# Shaping a Minibinder for the Glutamine-Binding Protein GlnH

Our target is GlnH, the substrate-binding protein of a glutamine ABC transporter. The site we will look at combines a helical surface with a neighboring stretch of loops and strands, where aromatic rings sit among polar and charged groups.

Here is the target: MSALLKKLKITLALVACSASFTVMAQDKLLVGVDTAFVPFEFKQGNKYVGFDIDLWEAIAKKMNVSYELRPMDFGGLIPGLQSRNLDVAMAGITITDARKQVVDFSDGYYDADLLMAVKSGDDSITKFSELAGKKVGLKQGTAAASFMKSKYKANYVEFPNIDNAYLDLQAGNLDAVVHDSPNVLYYVKTAGGGKVKSTGETDSILPQKYGFALQKNSSLTPKVDAALKALRADGTYDKIYFKWFNKQPK

And here is our starting minibinder, 91 residues long: MKKYKIIVPAVKKKNEDLTVFEVYVYDEKGRLYEFEVFIEEKNGKEKIKVKGFSDPSSSSEYLKKQKEIGKELFKELKKKAKKELKKLKKE

In silico complex, binder last:
């Protein structure tokens, strides 16, 4: 009896060691992130924080996987997935048909809608249809810039950095800035200093959704989707969204 | 001399007068720069534009280099997109 129980305990320990070795052979996922895209990912002290960071942490926890963030230039993200130097990438990455040819995407986790910022006290602009004849700041080379120029008449000024558009808005050199709603809401909340406000109306660029990018044909893709679905269902997604945007998701 | 890899992963839009190609340029370090090449054909006349495409997260340094690459490779991007257009018209 005693000798048999000792053999069983040794066998269970060897199985546990084998399971531990199997877990250690599943190395940490390498997650590429942009270095500065407020409020999705940005550096605060020595840590990267943001909506993407919190959402991915929750996804990884649901999947019971460990990961390591790899901050890098946006232009390195898709090539990093193609070369298999990254397992996942996040940077508010727009899902496009061209990108789908070379990487996998999760289900969309954020609808890229547009919002206007104006000076506080300026009630002359509350709707996108009121932009005719106005000076409107955009970030150059974006889907948002192309959409606005195709749909709405205005005097557009394009900037390489949206922060410069906000500075010009505060200085009175622009009548409005149009950008992705999370950036506008966060700017108004933080750096706007009561001098700018959002107008409230949004417009959507379909099919412009942000997704987590993964290696083409990755076995992780359906697992990320299942985790995201679970987090939407249990209210965790809504809590993370509210933390960063002071709004409930639509 | 700089060495670039150019591919055309998709057709973004196609109608009788306008075809828009998505064009990817990889630089020597493997970084990806994305472009849209617009080919407008009207009354036997051809007009070609090259625009950079980027995400809201793209840095000003990235956008500056993308603009430089687009200018440097304009003839090559045009030639590549026209070759793809011929393939589409043979279908």
């Amino acid at each position: 009896m005693s000798a048999l129980l000792k053999k069983l305990k040794i066998t269970l320990a060897l199985v546990a060691c084998s399971a531990s070795f199997t877990v250690m052979a599943q190395d940490k996922l390498l997650v590429g992130v942009d270095t500065a895209f407020v409020p999705f990912e940005f550096k605060q002290g020595n840590k990267y924080v943001g909506f993407d960071i919190d959402l991915w942490e929750a996804i990884a926890k649901k999947m019971n996987v460990s990961y390591e963030l790899r901050p890098m230039d946006f232009g390195g993200l898709i090539p990093g997935l193609q070369s298999r130097n990254l397992d996942v990438a996040m940077a508010g990455i727009t899902i496009t048909d061209a990108r789908k040819q070379v990487v996998d995407f999760s289900d969309g986790y954020y609808d890229a809608d547009l919002l206007m910022a104006v000076k506080s006290g300026d009630d002359s602009i509350t709707k996108f249809s009121e932009l005719a004849g106005k000076k409107v700041g955009l970030k150059q080379g974006t889907a948002a810039a192309s959409f606005m120029k195709s749909k709405y008449k205005a005097n557009y000024v394009e900037f390489p950095n949206i922060d410069n558009a906000y500075l010009d808005l505060q200085a009175g050199n622009l009548d409005a800035v149009v950008h992705d709603s999370p950036n506008v809401l966060y700017y108004v909340k933080t750096a706007g200093g009561g001098k700018v406000k959002s107008t409230g109306e949004t417009d959507s660029i379909l099919p412009q959704k942000y997704g987590f990018a993964l290696q083409k044909n990755s076995s992780l893709t359906p697992k990320v989707d299942a985790a995201l679905k679970a987090l939407r269902a249990d209210g965790t997604y809504d809590k993370i969204y509210f933390k960063w945007f002071n709004k409930q998701p639509k | 001399m700089k060495k670039y890899k150019i591919i055309v992963p998709a057709v973004k839009k196609k109608n009788e007068d306008l075809t828009v190609f998505e064009v990817y340029v990889y630089d020597e370090k493997g970084r990806l720069y994305e472009f849209e090449v617009f080919i407008e054909e009207k009354n036997g006349k051809e007009k070609i534009k090259v625009k950079g495409f980027s995400d809201p997260s793209s840095s000003s340094e990235y956008l500056k280099k993308q603009k430089e690459i687009g200018k440097e490779l304009f003839k090559e991007l045009k030639k590549k997109a026209k070759k793809e257009l011929k393939k589409l018209k043979k279908e």

Every structure and binding outcome that follows is a computer prediction, and none comes from an experiment.

At the start, the binder's strands lie against the target's helices, around Gly75 and Ala98. A binder loop, from Phe53 to Ser58, reaches toward target Phe37, Phe74 and Lys139. Each trial makes one or more swaps in the running best and is compared with it.

## The strands and the loop

Trial 1 changes glutamate 22 to methionine, arginine 31 to glutamate, serine 57 to tryptophan and leucine 63 to threonine. The set is predicted to be severely damaging, and the binder can no longer be placed reliably. In the starting design, binder Glu22 hydrogen-bonds to the backbone of target Ala98, while Ser57 rests against target Phe37 and bonds to the Ala91 backbone. Methionine cannot replace that polar contact, and tryptophan may be too large, but we cannot single out either.

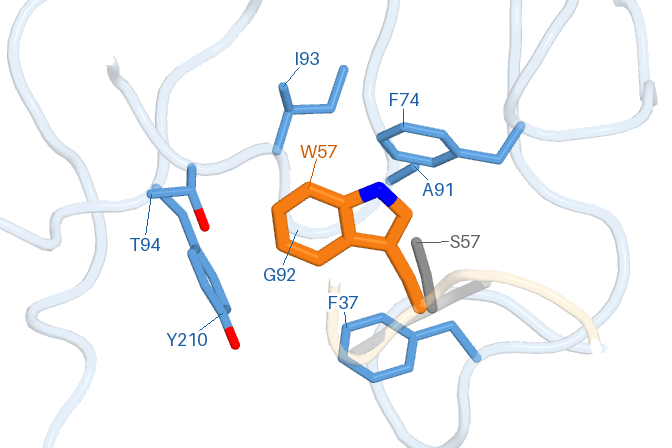
Serine 57 to tryptophan, overlaid on the earlier pose, with the old side chain gray, the new one orange, and target residues including Phe37, Phe74 and Ala91 blue. Throughout, dashed lines are the polar contacts of just the one model drawn; a bond that most other predictions lack is treated as absent in the text.

Trial 2 swaps only proline 56 to glutamine, and the predicted damage is again large. The proline lies against target Phe37 and Asp180, with its backbone bonded to Lys139, whereas the variant finds no dependable position. Proline restricts a backbone, so perhaps this design needs it to hold the loop's shape.

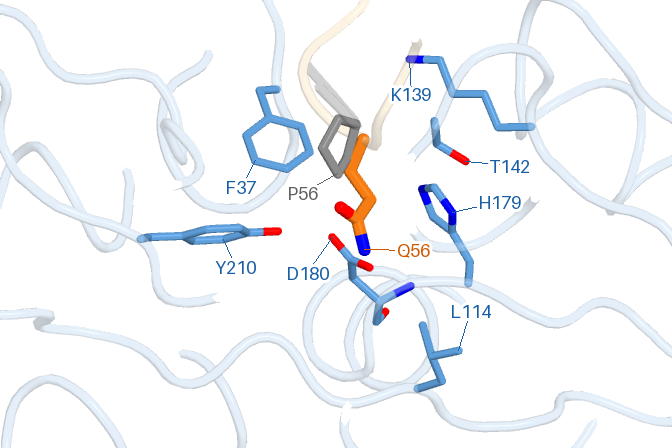
Proline 56 to glutamine, overlaid on the earlier pose near target Phe37, Lys139 and Asp180.

In trial 3, tyrosine 24 to phenylalanine is predicted to be strongly advantageous. The tyrosine touches target Ala98 and hydrogen-bonds to the backbone of Arg99. Without its hydroxyl, the ring nestles against Ala98, Arg99 and Val102, and binder Ala10 gains contact with target Asp97. A hydroxyl must shed water to enter an interface, and here nonpolar packing seems worth more than the bond. Phe24 joins the running best.

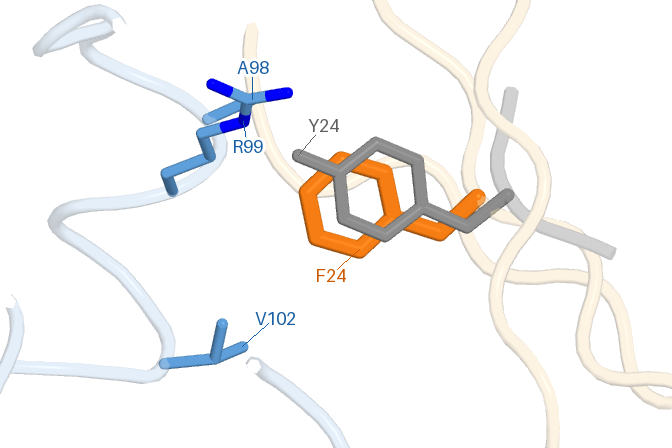
Tyrosine 24 to phenylalanine beside target Ala98, Arg99 and Val102.

Trial 4 repeats proline 56 to glutamine, now with Phe24 present. This time it is predicted to be tolerated, an essentially neutral swap. Glutamine keeps the proline's contacts and also touches target Thr142. So proline is not indispensable, and better packing at position 24 may compensate for a looser loop. With no clear gain, the running best keeps Pro56.

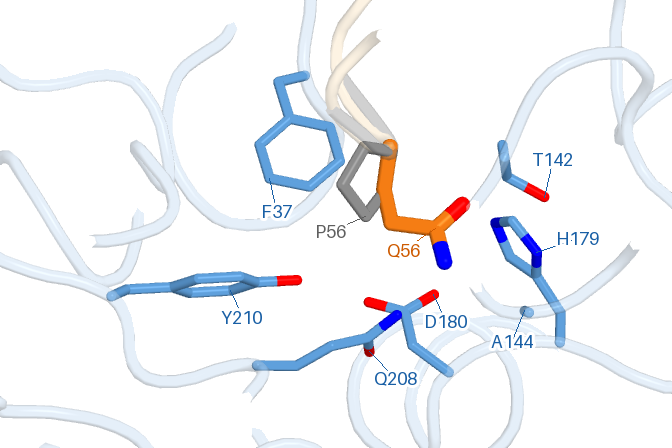
Proline 56 to glutamine among target Phe37, Thr142, His179 and Asp180.

Trial 5 combines alanine 10 to tryptophan, phenylalanine 24 to aspartate, leucine 32 to valine and serine 57 to glycine. Together they are predicted to be very damaging, leaving no trustworthy complex. Aspartate puts a charge where the ring packs, and valine shortens a side chain that reaches target Ile78 and Pro79. Either could hurt, as could the bulky tryptophan or the flexible glycine.

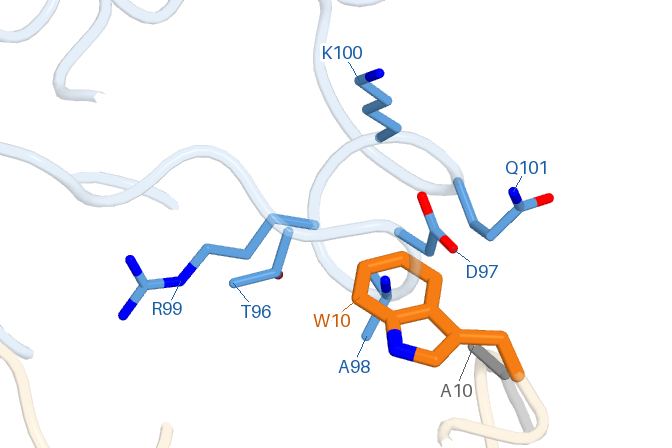
Alanine 10 to tryptophan, superimposed on the earlier pose by target Asp97, Ala98 and Gln101.

Serine 58 to alanine, alone in trial 6, is predicted to be highly damaging. The serine bonds to target Lys139 through its backbone, which alanine also has, yet the variant has no convincing placement. The contacts do not explain this, though the hydroxyl might help shape the loop.

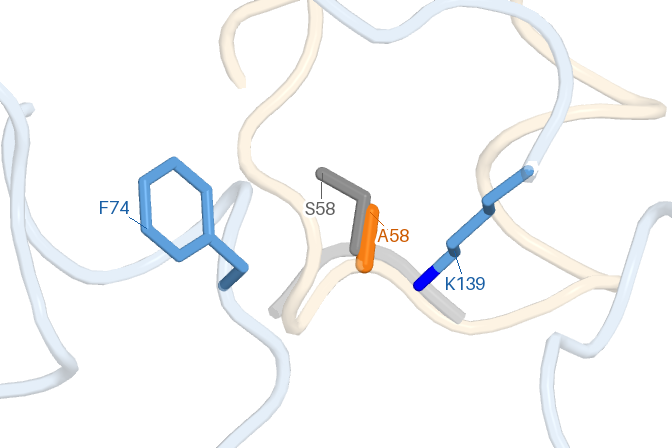
Serine 58 to alanine, overlaid on the earlier pose with target Phe74 and Lys139.

## The main contacts and their rim

Trial 7 takes glutamate 22 to lysine, leucine 32 to glutamine, serine 57 to glutamate and serine 60 to aspartate. We get a prediction of severe damage, with the binder's position uncertain. In the running best, Leu32 meets a nonpolar patch and Ser57 sits against target Phe37. Making one polar and the other larger and charged plausibly suits neither spot, although the other swaps may contribute.

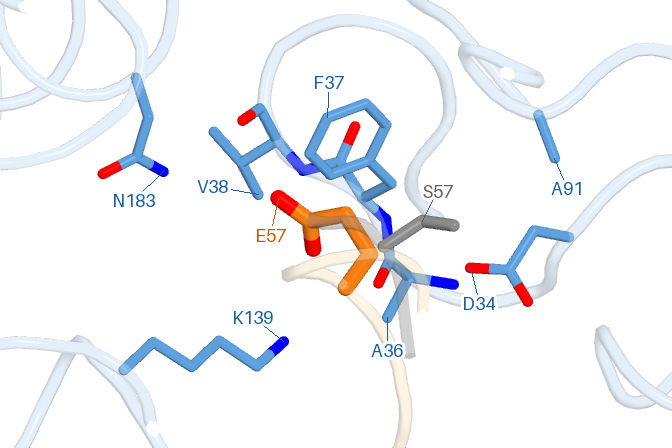
Serine 57 to glutamate, superimposed on the earlier pose near target Asp34, Phe37 and Ala91.

Trial 8 changes lysine 29 to asparagine, arginine 31 to lysine, isoleucine 48 to threonine and lysine 75 to glutamate. These too are predicted to be strongly damaging, and no reliable complex emerges. Of the original residues, only Arg31 steadily touches the target, at Gly75. The contacts tell us little, and an effect on the binder's own fold is possible.

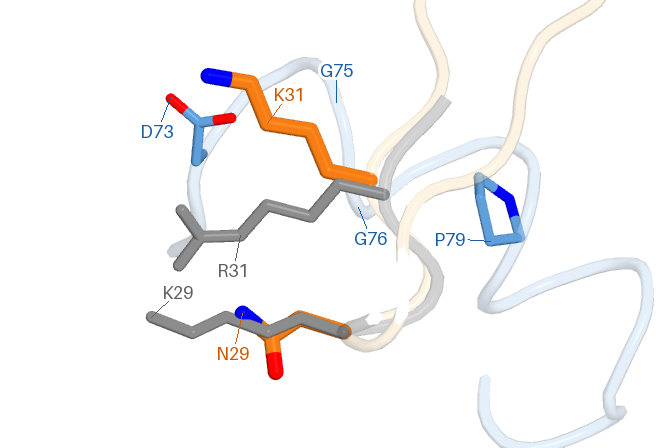
Arginine 31 to lysine and lysine 29 to asparagine, overlaid on the earlier pose near target Asp73, Gly75 and Pro79.

In trial 9 we have proline 56 to glutamine, serine 58 to alanine, leucine 63 to threonine and glutamate 91 to glutamine. The combination is predicted to be very damaging. The binder sits differently: residue 56 leaves target Phe37 and Asp180 for Lys47 and Tyr48, residue 58 loses Lys139 and only grazes Glu68, and residue 63 loses Gln140. Given trial 6, Ala58 is a reasonable suspect.

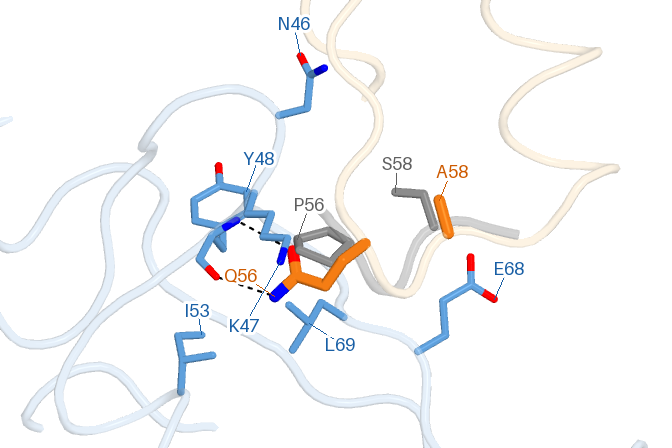
Proline 56 to glutamine and serine 58 to alanine near target Lys47, Tyr48 and Glu68, with the old binder overlaid on the variant's pose.

## The loop and its polar neighbors

Trial 10 swaps glutamate 34 to aspartate, aspartate 55 to glutamate, proline 56 to isoleucine and serine 57 to isoleucine. Heavy damage is predicted, with no credible placement. Binder Glu34 and Asp55 both form salt bridges with target Arg99, and Asp55 also bonds to Thr94. The acidic swaps preserve charge but alter reach, which may spoil that geometry, while the branched isoleucines may crowd the loop.

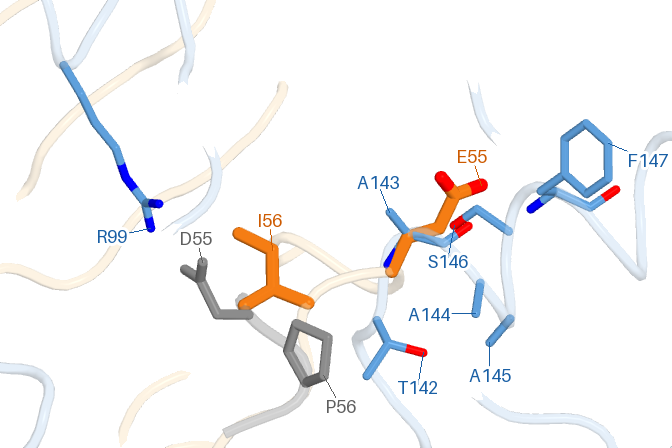
Proline 56 to isoleucine and aspartate 55 to glutamate, overlaid on the earlier pose near target Arg99, Thr142 and Ala143.

Trial 11 brings threonine 19 to tyrosine, lysine 51 to glutamate, proline 56 to glutamine and glutamate 61 to lysine. This set is predicted to be highly advantageous. Gln56 keeps the proline's contacts, adds packing against target Thr142 and His179, and hydrogen-bonds to His179 and Asp180, which a proline side chain cannot do. Binder Glu51 gains a bond to target Ser146, while positions 19 and 61 make no lasting contact before or after. The new bonds may well help, but glutamine alone is neutral in trial 4, so the credit belongs to the group. All four swaps enter the running best.

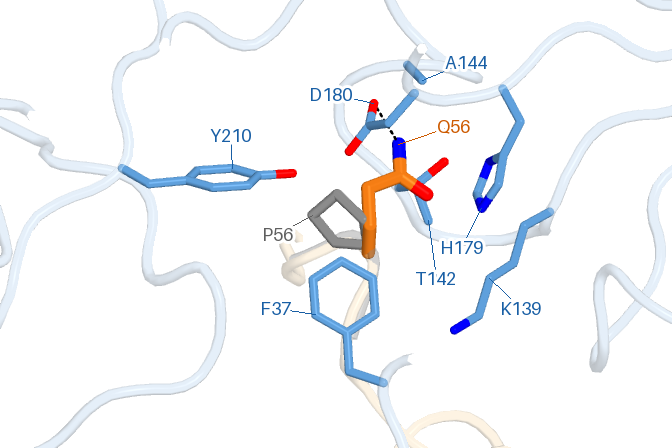
Proline 56 to glutamine with target Phe37, Lys139, His179 and Asp180.

Trial 12 changes lysine 12 to glutamate, serine 54 to arginine, aspartate 55 to serine and leucine 63 to phenylalanine. It is predicted to be severely damaging, and the complex becomes uncertain. Serine lacks the charge that pairs Asp55 with target Arg99, and arginine adds bulk where Ser54 bonds to the backbone of target Gly141. Both are plausible causes.

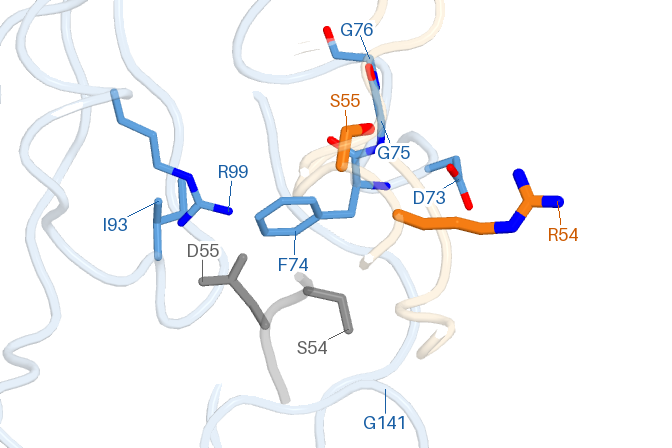
Aspartate 55 to serine and serine 54 to arginine, superimposed on the earlier pose near target Phe74, Arg99 and Gly141.

For trial 13, take glutamate 34 to aspartate, glycine 52 to leucine, phenylalanine 53 to tyrosine and leucine 63 to tyrosine. The predicted damage is large, with no dependable structure of the complex to inspect. The shorter acid may fail to reach target Arg99. Added bulk may also fit poorly where Gly52 brushes target Gly141 or Phe53 leans on Thr96.

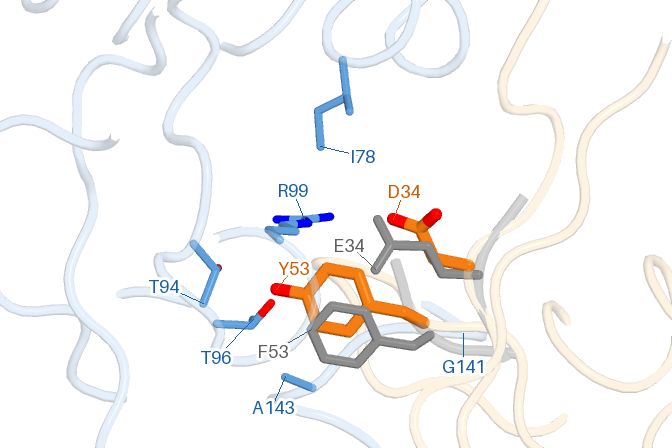
Phenylalanine 53 to tyrosine and glutamate 34 to aspartate, overlaid on the earlier pose near target Thr96 and Arg99.

Trial 14 combines glutamate 51 to glutamine, aspartate 55 to proline, serine 60 to aspartate and leucine 63 to isoleucine. This is predicted to be damaging, though less severely. Gln51 keeps the bond to target Ser146. Pro55 still touches target Phe74, but loses the hydrogen bonds to Thr94 and the salt bridge to Arg99, and binder Gln56 loses contact with Thr142. New contacts, including binder Phe53 with target Ala143 and binder Ser57 with target Asp34, apparently do not compensate.

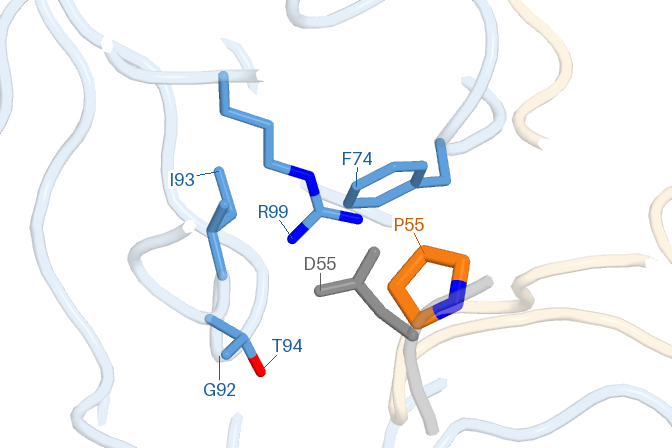
Aspartate 55 to proline beside target Phe74, Thr94 and Arg99.

Trial 15 returns phenylalanine 24 to tyrosine, glutamate 51 to lysine, glutamine 56 to proline and lysine 61 to glutamate. The reversal is predicted to be strongly damaging. Position 24 loses its packing against target Arg99 and Val102, and position 56 loses its bonds to His179 and Asp180. Notice that Lys51 also bonds to target Ser146 here, so that contact does not require glutamate. Tyr19, the only remaining difference from the start, cannot sustain the gains alone.

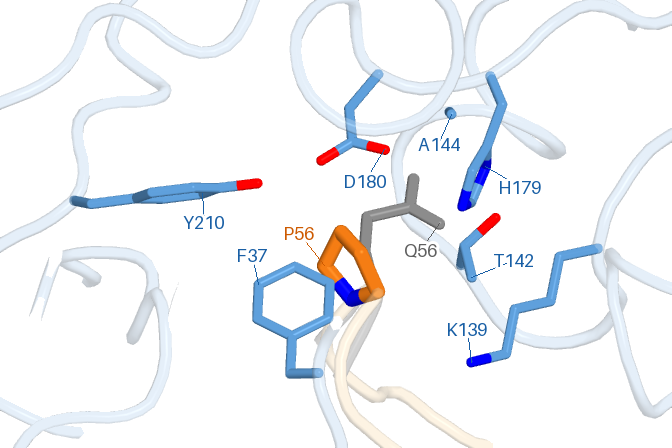
Glutamine 56 to proline among target Phe37, Thr142, His179 and Asp180.

## The whole interface

The best design overall comes from trial 11 and carries Tyr19, Phe24, Glu51, Gln56 and Lys61. It is predicted to be far better than the start, and its interface is modelled with confidence.

Here is its sequence: MKKYKIIVPAVKKKNEDLYVFEVFVYDEKGRLYEFEVFIEEKNGKEKIKVEGFSDQSSSSKYLKKQKEIGKELFKELKKKAKKELKKLKKE

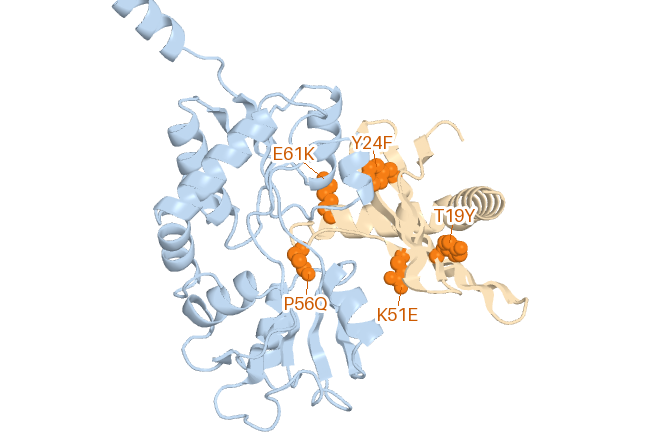
The final complex, with the target pale blue, the binder pale orange, and side chains that differ from the start as orange spheres.

So what does GlnH want from a binder? Against its helices, the predictions favor nonpolar packing, most clearly phenylalanine over tyrosine at binder position 24. They also favor keeping Leu32 against target Ile78 and Pro79, and Glu34 and Asp55 paired with target Arg99, although that evidence comes from grouped swaps.

In the binder's loop, the predictions favor small polar serines at 54, 57 and 58, with only 58 tested alone. Glutamine at 56 can bond to target His179 and Asp180, but it is favored only in company, with Phe24 and the swaps at 19, 51 and 61.

They argue against alanine at 58, and against combinations that put bulk or charge at 57, shorten the acid at 34 or replace the aspartate at 55. And because one swap can fare so differently from design to design, each is best judged alongside the residues that will accompany it.